Biochemist: The target is a putative mTERF-family transcription regulator from Rosaceae, possibly just one domain.

Target: MGFDPQNVSFVKAIPALSGKETTWKRCQEVYKRWGWSENHIGSAFRLSPQCVVMSEKKLIGIMEFLVNKMGWQSQTIAKYPHVLTYSLQKRIITRFSVVRVLFLKGLIEEEIVSLANVISRSEESFLDRFVNRYLRQVPQLLDVYRGKVDIQDVL

Starting binder: MSVKERLSRLLSMLEALQRIQDRVDEVLDEEADRVEAETGDEGALIFLSDIEDRVPRVLQRLFQATFDEMIRIIEDYLNQ

How does this binder sit?

Structural biologist: Its 80 residues lay two helices along the target. At one end, binder Leu7, Leu11, Phe67 and Ile74 cover a largely hydrophobic patch that includes the target's Phe10, Ile14, Leu17 and Trp24. Toward the other, binder Asp25, Asp33, Asp53 and Glu42 pair with target Lys58, Lys90, Arg91 and Arg146, respectively. All structures and outcomes here are model predictions rather than measurements, and real binding may differ.

Biochemist: What does swapping D29E+A65P into the binder do?

Structural biologist: It is predicted to be neutral, so the parent sequence stays. The longer Glu29 keeps the contact with target Lys90 and adds Gln89, while position 65 has no steady partner either way. The pose shifts, trading some contacts for others.

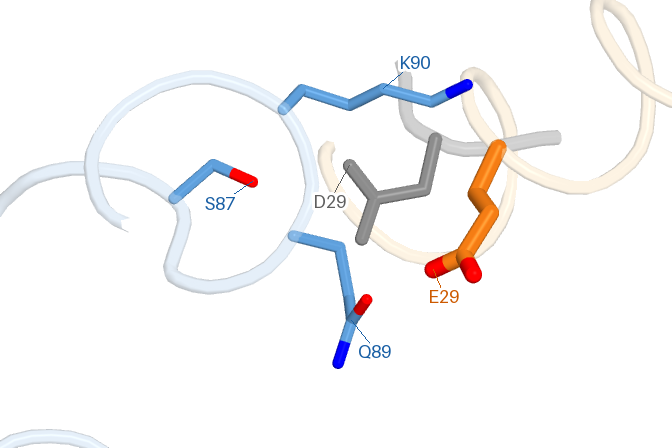
D29E beside target Ser87, Gln89 and Lys90, with the old side chain gray, the new one orange and target residues blue. The close-ups each come from a single predicted structure, whose polar contacts are dashed; some don't hold up in repeat predictions, and the text doesn't count them.

Biochemist: And F67W?

Structural biologist: Computed binding goes up, and this variant becomes the parent sequence. Phe67 rests against the target's Phe10, Phe45 and Pro49. Tryptophan keeps those and reaches Ile14, Trp24 and Val52 too, so its larger ring probably fills the hydrophobic pocket more completely.

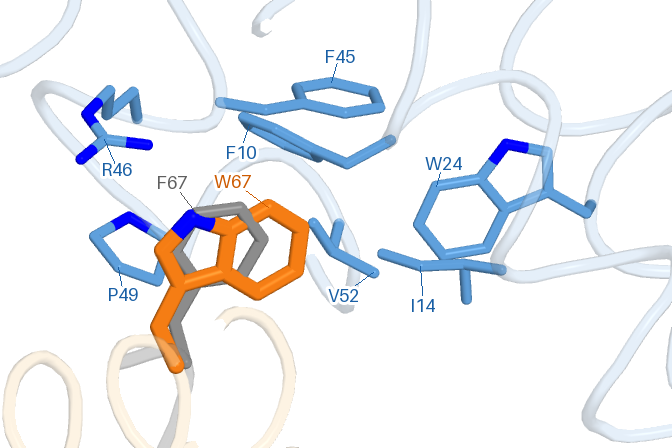
F67W among target Phe10, Ile14, Trp24, Phe45, Pro49 and Val52.

Biochemist: What about Q64R?

Structural biologist: It is predicted to bind better, and joins Trp67 in the parent sequence. Gln64 only grazes the target's Arg46, Leu47 and Pro49. Arginine lies against Pro49 and hydrogen-bonds to the backbone of Arg46 and Leu47, plausibly because its long side chain brings donors within reach of the carbonyls.

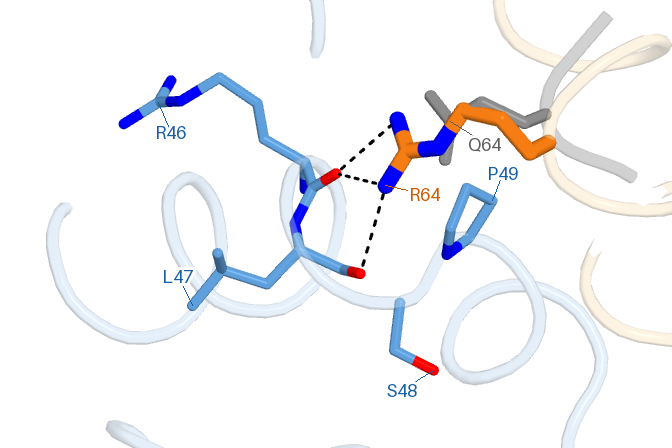
Q64R beside target Arg46, Leu47, Ser48 and Pro49.

Biochemist: How does K4Q+R64L fare?

Structural biologist: It comes out behind in the prediction. Gln4 keeps the contact with target Ser18 and adds Leu17. Leu64 still meets target Pro49, but its side chain cannot make arginine's hydrogen bonds. That is the likelier cause, though the swaps aren't separated.

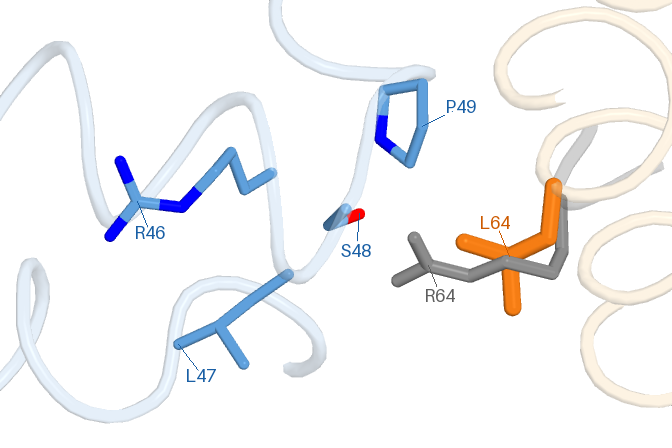
R64L beside target Arg46, Leu47, Ser48 and Pro49.

Biochemist: What happens with S8I?

Structural biologist: Computed binding hardly moves, so Ser8 stays. Isoleucine turns a faint contact with the target's Ser18 and Lys20 into firmer packing, but these polar neighbors may offer it little, and contacts slip elsewhere.

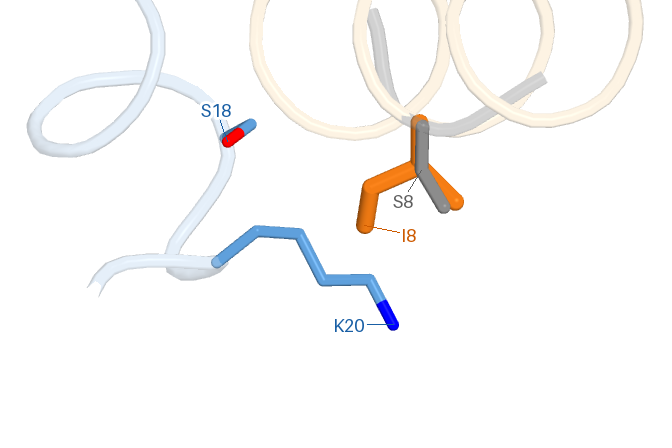
S8I next to target Ser18 and Lys20.

Biochemist: And R6K?

Structural biologist: The prediction is about level, and the swap is left out. Neither side chain steadily engages the target, and the positive charge is preserved.

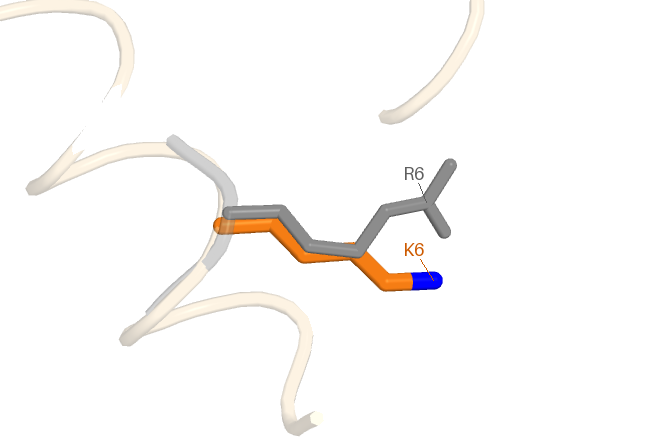
R6K, with no target residue close enough to draw.

Biochemist: What of D53T+Q60L?

Structural biologist: That variant is far less likely to bind, by the model, which cannot place it reliably. In the parent sequence, Asp53 forms a salt bridge with target Arg91, while Gln60 just brushes target Thr85. Losing the charge is my suspicion, but I can't exclude the leucine.

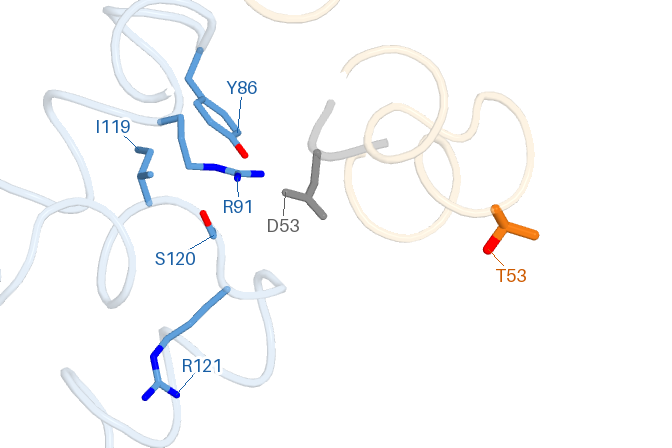
D53T, laid onto the earlier design's pose, near target Tyr86, Arg91 and Arg121.

Biochemist: And Q21L+D53S?

Structural biologist: Computed binding goes down sharply. Leu21 gives up glutamine's hydrogen bonds to target Gln50 and the Thr85 backbone. Ser53 has no steady partner, leaving target Arg91 without that salt bridge, and binder Ser49 loses its hydrogen bond to the same arginine. Either swap could contribute.

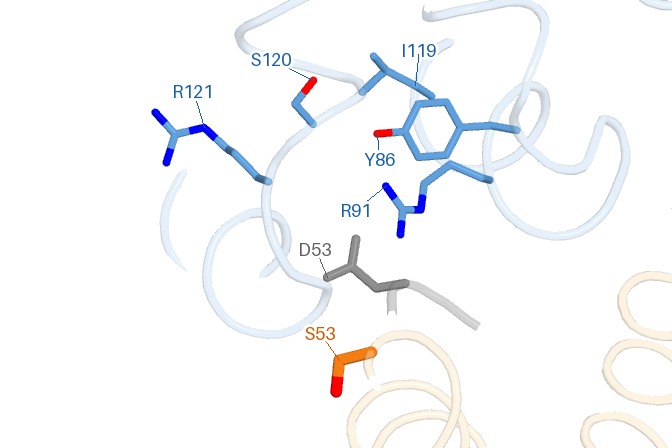
D53S near target Tyr86, Arg91 and Arg121.

Biochemist: What does D50E do?

Structural biologist: It is predicted to be neutral and isn't kept. Asp50 only skims target Glu123. Glutamate brings its charge near target Glu124, an unfavorable pairing that seems to cost little here.

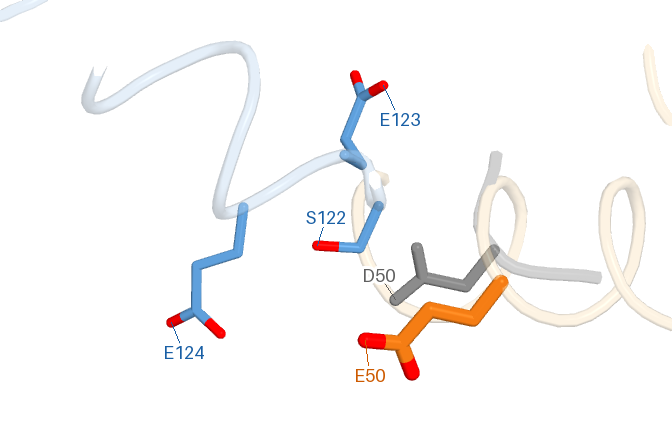
D50E facing target Ser122, Glu123 and Glu124.

Biochemist: How about L78E?

Structural biologist: It finishes about even in the prediction, so Leu78 stays. Leucine touches the target's Phe3, whereas glutamate merely grazes Ala13. Hydrophobic contact at this end of the helix appears dispensable.

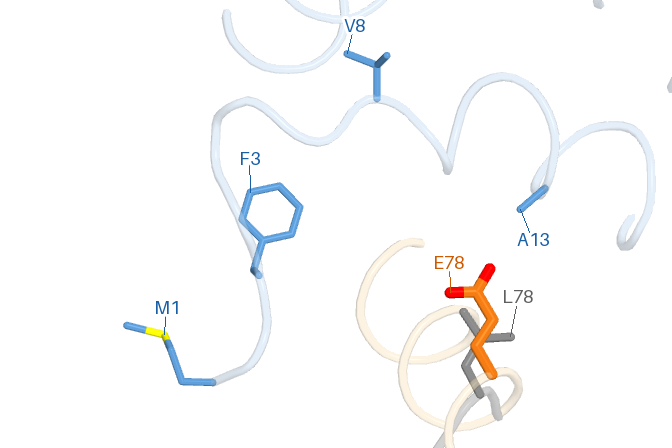
L78E near target Met1, Phe3, Val8 and Ala13.

Biochemist: And Q21N+R64Q?

Structural biologist: The pair is predicted to bind worse. The shorter Asn21 loses the hydrogen bonds to target Gln50 and Thr85. Gln64 keeps target Pro49 but drops the backbone hydrogen bonds. That undoes the earlier gain from arginine, which might be explanation enough.

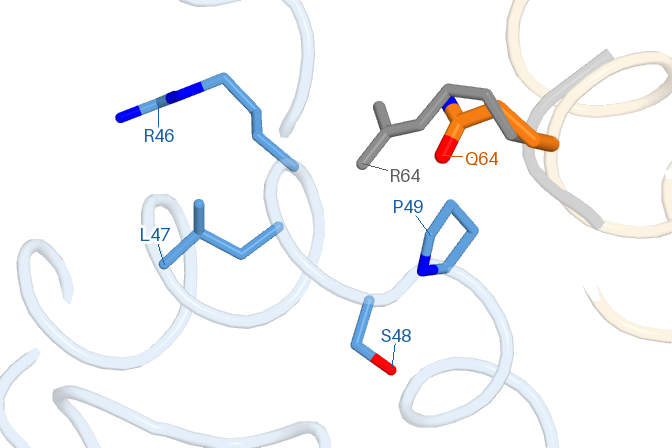
R64Q beside target Arg46, Leu47, Ser48 and Pro49.

Biochemist: What comes of L11K+D50G?

Structural biologist: It falls far behind in the prediction, with no trustworthy placement on the target. Leu11 sits against the target's Ile14 and Lys20, so lysine would put a charge beside both a hydrophobic residue and a like charge. Asp50 makes little contact, but glycine could weaken its helix. Neither effect is isolated.

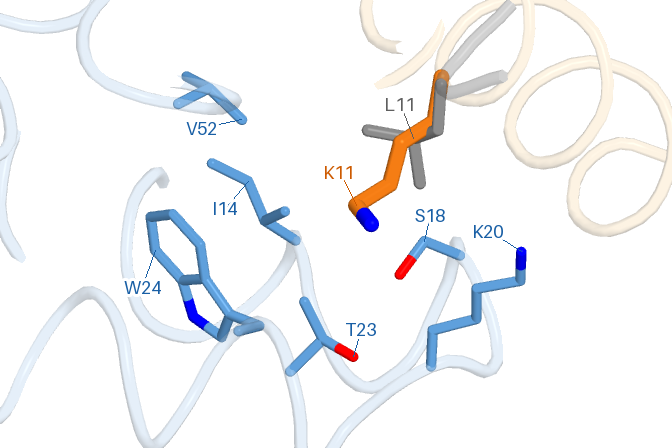
L11K near target Ile14, Lys20, Trp24 and Val52.

Biochemist: What about Q18K?

Structural biologist: It is predicted to be strongly deleterious. Gln18 hydrogen-bonds to the target's Gln50 and lies against Val53. Lysine keeps Val53 and meets Ser55, but leaves Gln50, and binder Gln21 loses its bond to that residue too. A small polar network seems to come apart.

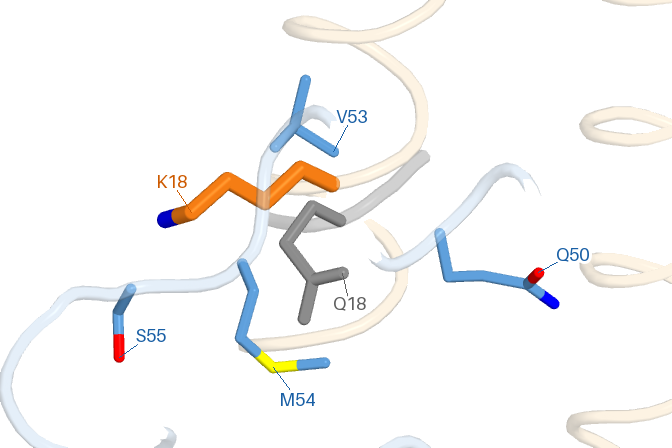
Q18K near target Gln50, Val53, Met54 and Ser55.

Biochemist: And Q18L?

Structural biologist: Computed binding drops steeply. Leucine contacts the target's Val53 and Met54 but cannot hydrogen-bond to Gln50, and binder Asp25 loses its salt bridge to target Lys58. Since both a charged and a nonpolar replacement fare poorly, I infer that glutamine's amide matters.

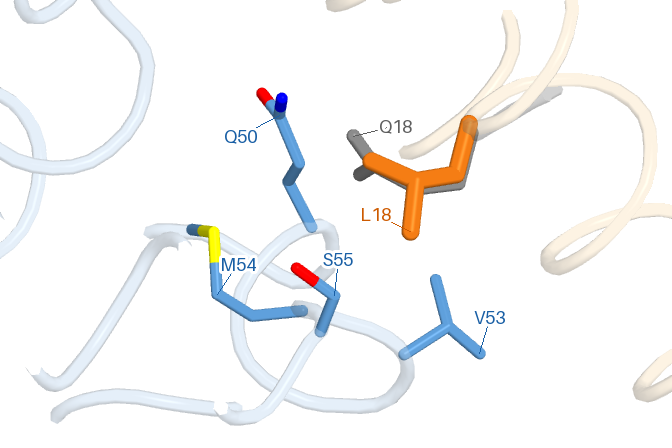
Q18L near target Gln50, Val53, Met54 and Ser55.

Biochemist: How does L14M+Q21N compare?

Structural biologist: It is about as likely to bind, by the model, and the parent sequence stands. Met14 keeps target Val53 and adds Pro49, while Asn21 again loses glutamine's hydrogen bonds. Either those bonds are expendable or methionine compensates for them.

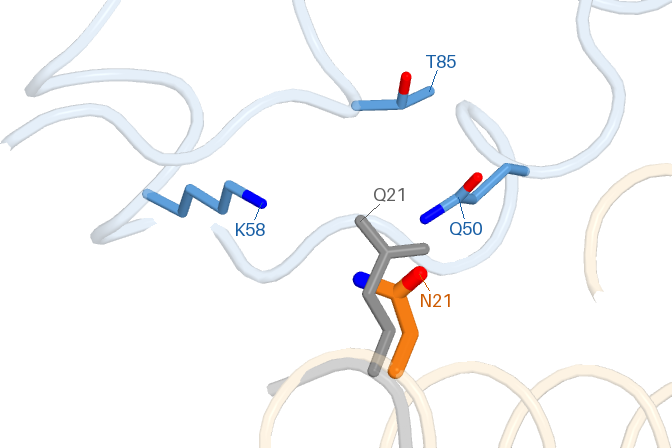
Q21N near target Gln50, Lys58 and Thr85.

Biochemist: What about E36A+L45D?

Structural biologist: That is predicted to be deleterious. Ala36 forfeits a salt bridge with target Lys148. Asp45 replaces leucine's packing against target Arg146 with a salt bridge, but sits near the target's acidic Glu123, and binder Glu42 loses its own bridge to Arg146. The new pairing may simply displace an old one while adding repulsion.

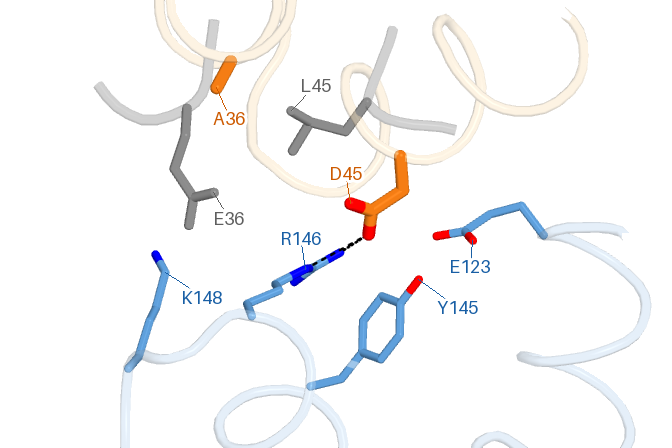
L45D and E36A near target Glu123, Tyr145, Arg146 and Lys148.

Biochemist: And D53Y+R64W?

Structural biologist: It is predicted to bind much worse. Tyr53 meets the target's Ser120 and Arg121 instead of pairing with Arg91. Trp64 lies against target Leu47 and Pro49 without the backbone hydrogen bonds. Aromatic bulk apparently doesn't make up for the lost polar interactions, though I can't divide the blame.

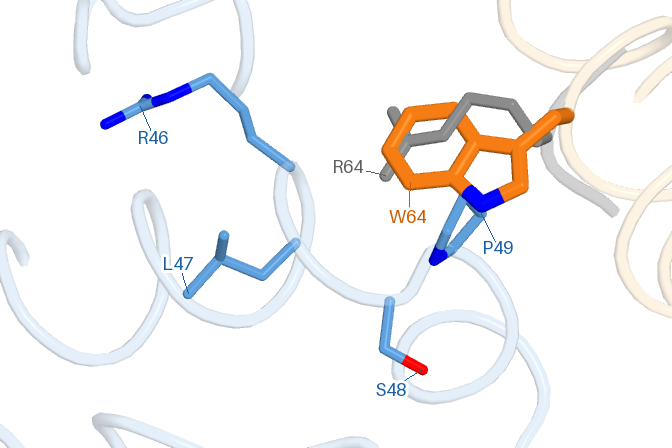
R64W beside target Arg46, Leu47, Ser48 and Pro49.

Biochemist: What does L14V do?

Structural biologist: Computed binding goes down a long way. Both side chains touch target Val53, so the local contacts don't explain it well. Valine is shorter and less suited to helices than leucine or methionine, and may loosen the fit; binder Gln18 does lose its packing with target Gln50.

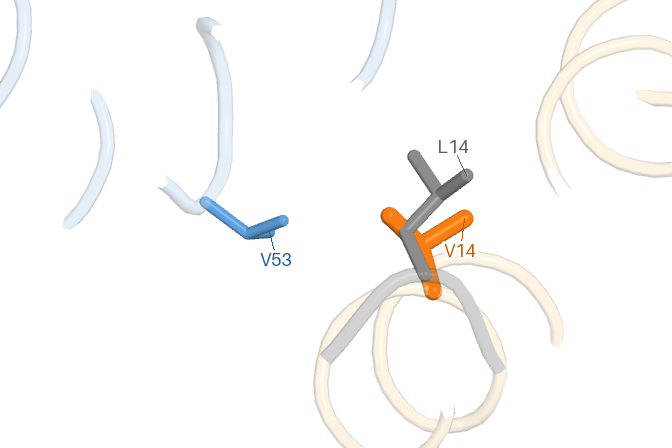
L14V against target Val53.

Biochemist: And L11Y+P56R?

Structural biologist: It comes out far ahead in the prediction and becomes the parent sequence. Tyr11 keeps leucine's contacts with the target's Ile14 and Lys20 and extends to Thr23, Trp24 and Val52. Pro56 has no steady partner, whereas Arg56 rests against target Tyr86 and hydrogen-bonds to it, despite the like charge of target Arg91 nearby. Removing a mid-helix proline may also steady the binder. Either swap, or both, could supply the gain.

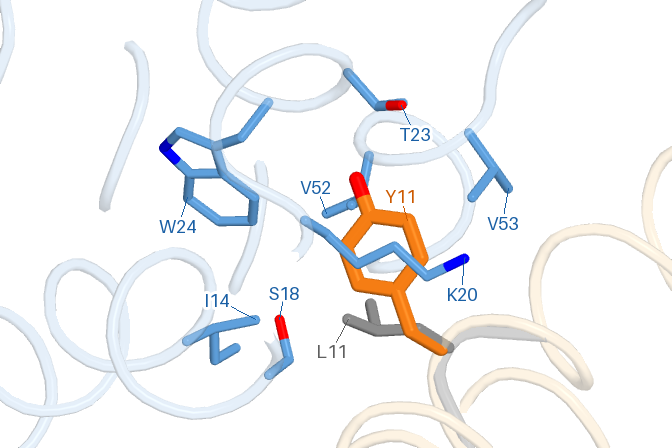
L11Y among target Ile14, Lys20, Thr23, Trp24 and Val52.

Biochemist: Which design is best overall?

Structural biologist: That one, carrying L11Y+P56R+Q64R+F67W. It is predicted to bind far better than the starting design, and the model is confident about its interface.

Final binder: MSVKERLSRLYSMLEALQRIQDRVDEVLDEEADRVEAETGDEGALIFLSDIEDRVRRVLQRLFRATWDEMIRIIEDYLNQ

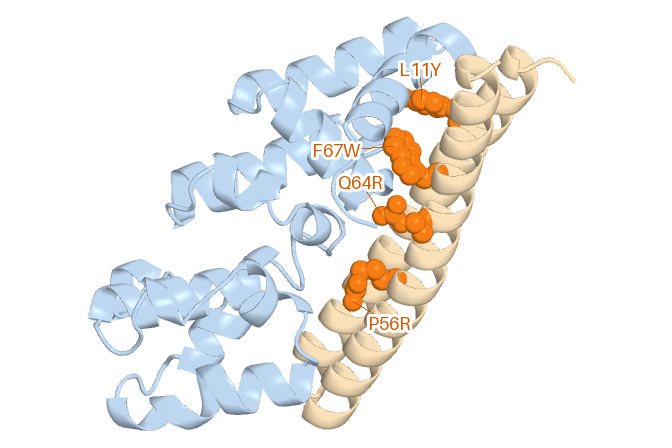
The final complex, with the target pale blue, the binder pale orange and side chains that differ from the start as orange spheres.

Biochemist: So what does this target want from a binder?

Structural biologist: The predictions favor large aromatics in the hydrophobic patch around target Ile14 and Val52: tryptophan at binder position 67, and probably tyrosine at 11. They favor binder Arg64 for the backbone of target Arg46 and Leu47, Gln18 for target Gln50, and leucine, or perhaps methionine, at 14 against target Val53. Binder Asp53 opposite target Arg91 and Arg56 against target Tyr86 also look valuable, though that evidence comes only from paired swaps.

Binder positions 6, 8 and 78 tolerate the changes tried, with no predicted gain. The model argues against valine at 14, lysine or leucine at 18, and giving up the hydrogen bonds at 64. More tentatively, it disfavors removing the acid at 53, putting lysine at 11 or glycine at 50, and moving an acid from 36 to 45, beside target Glu123.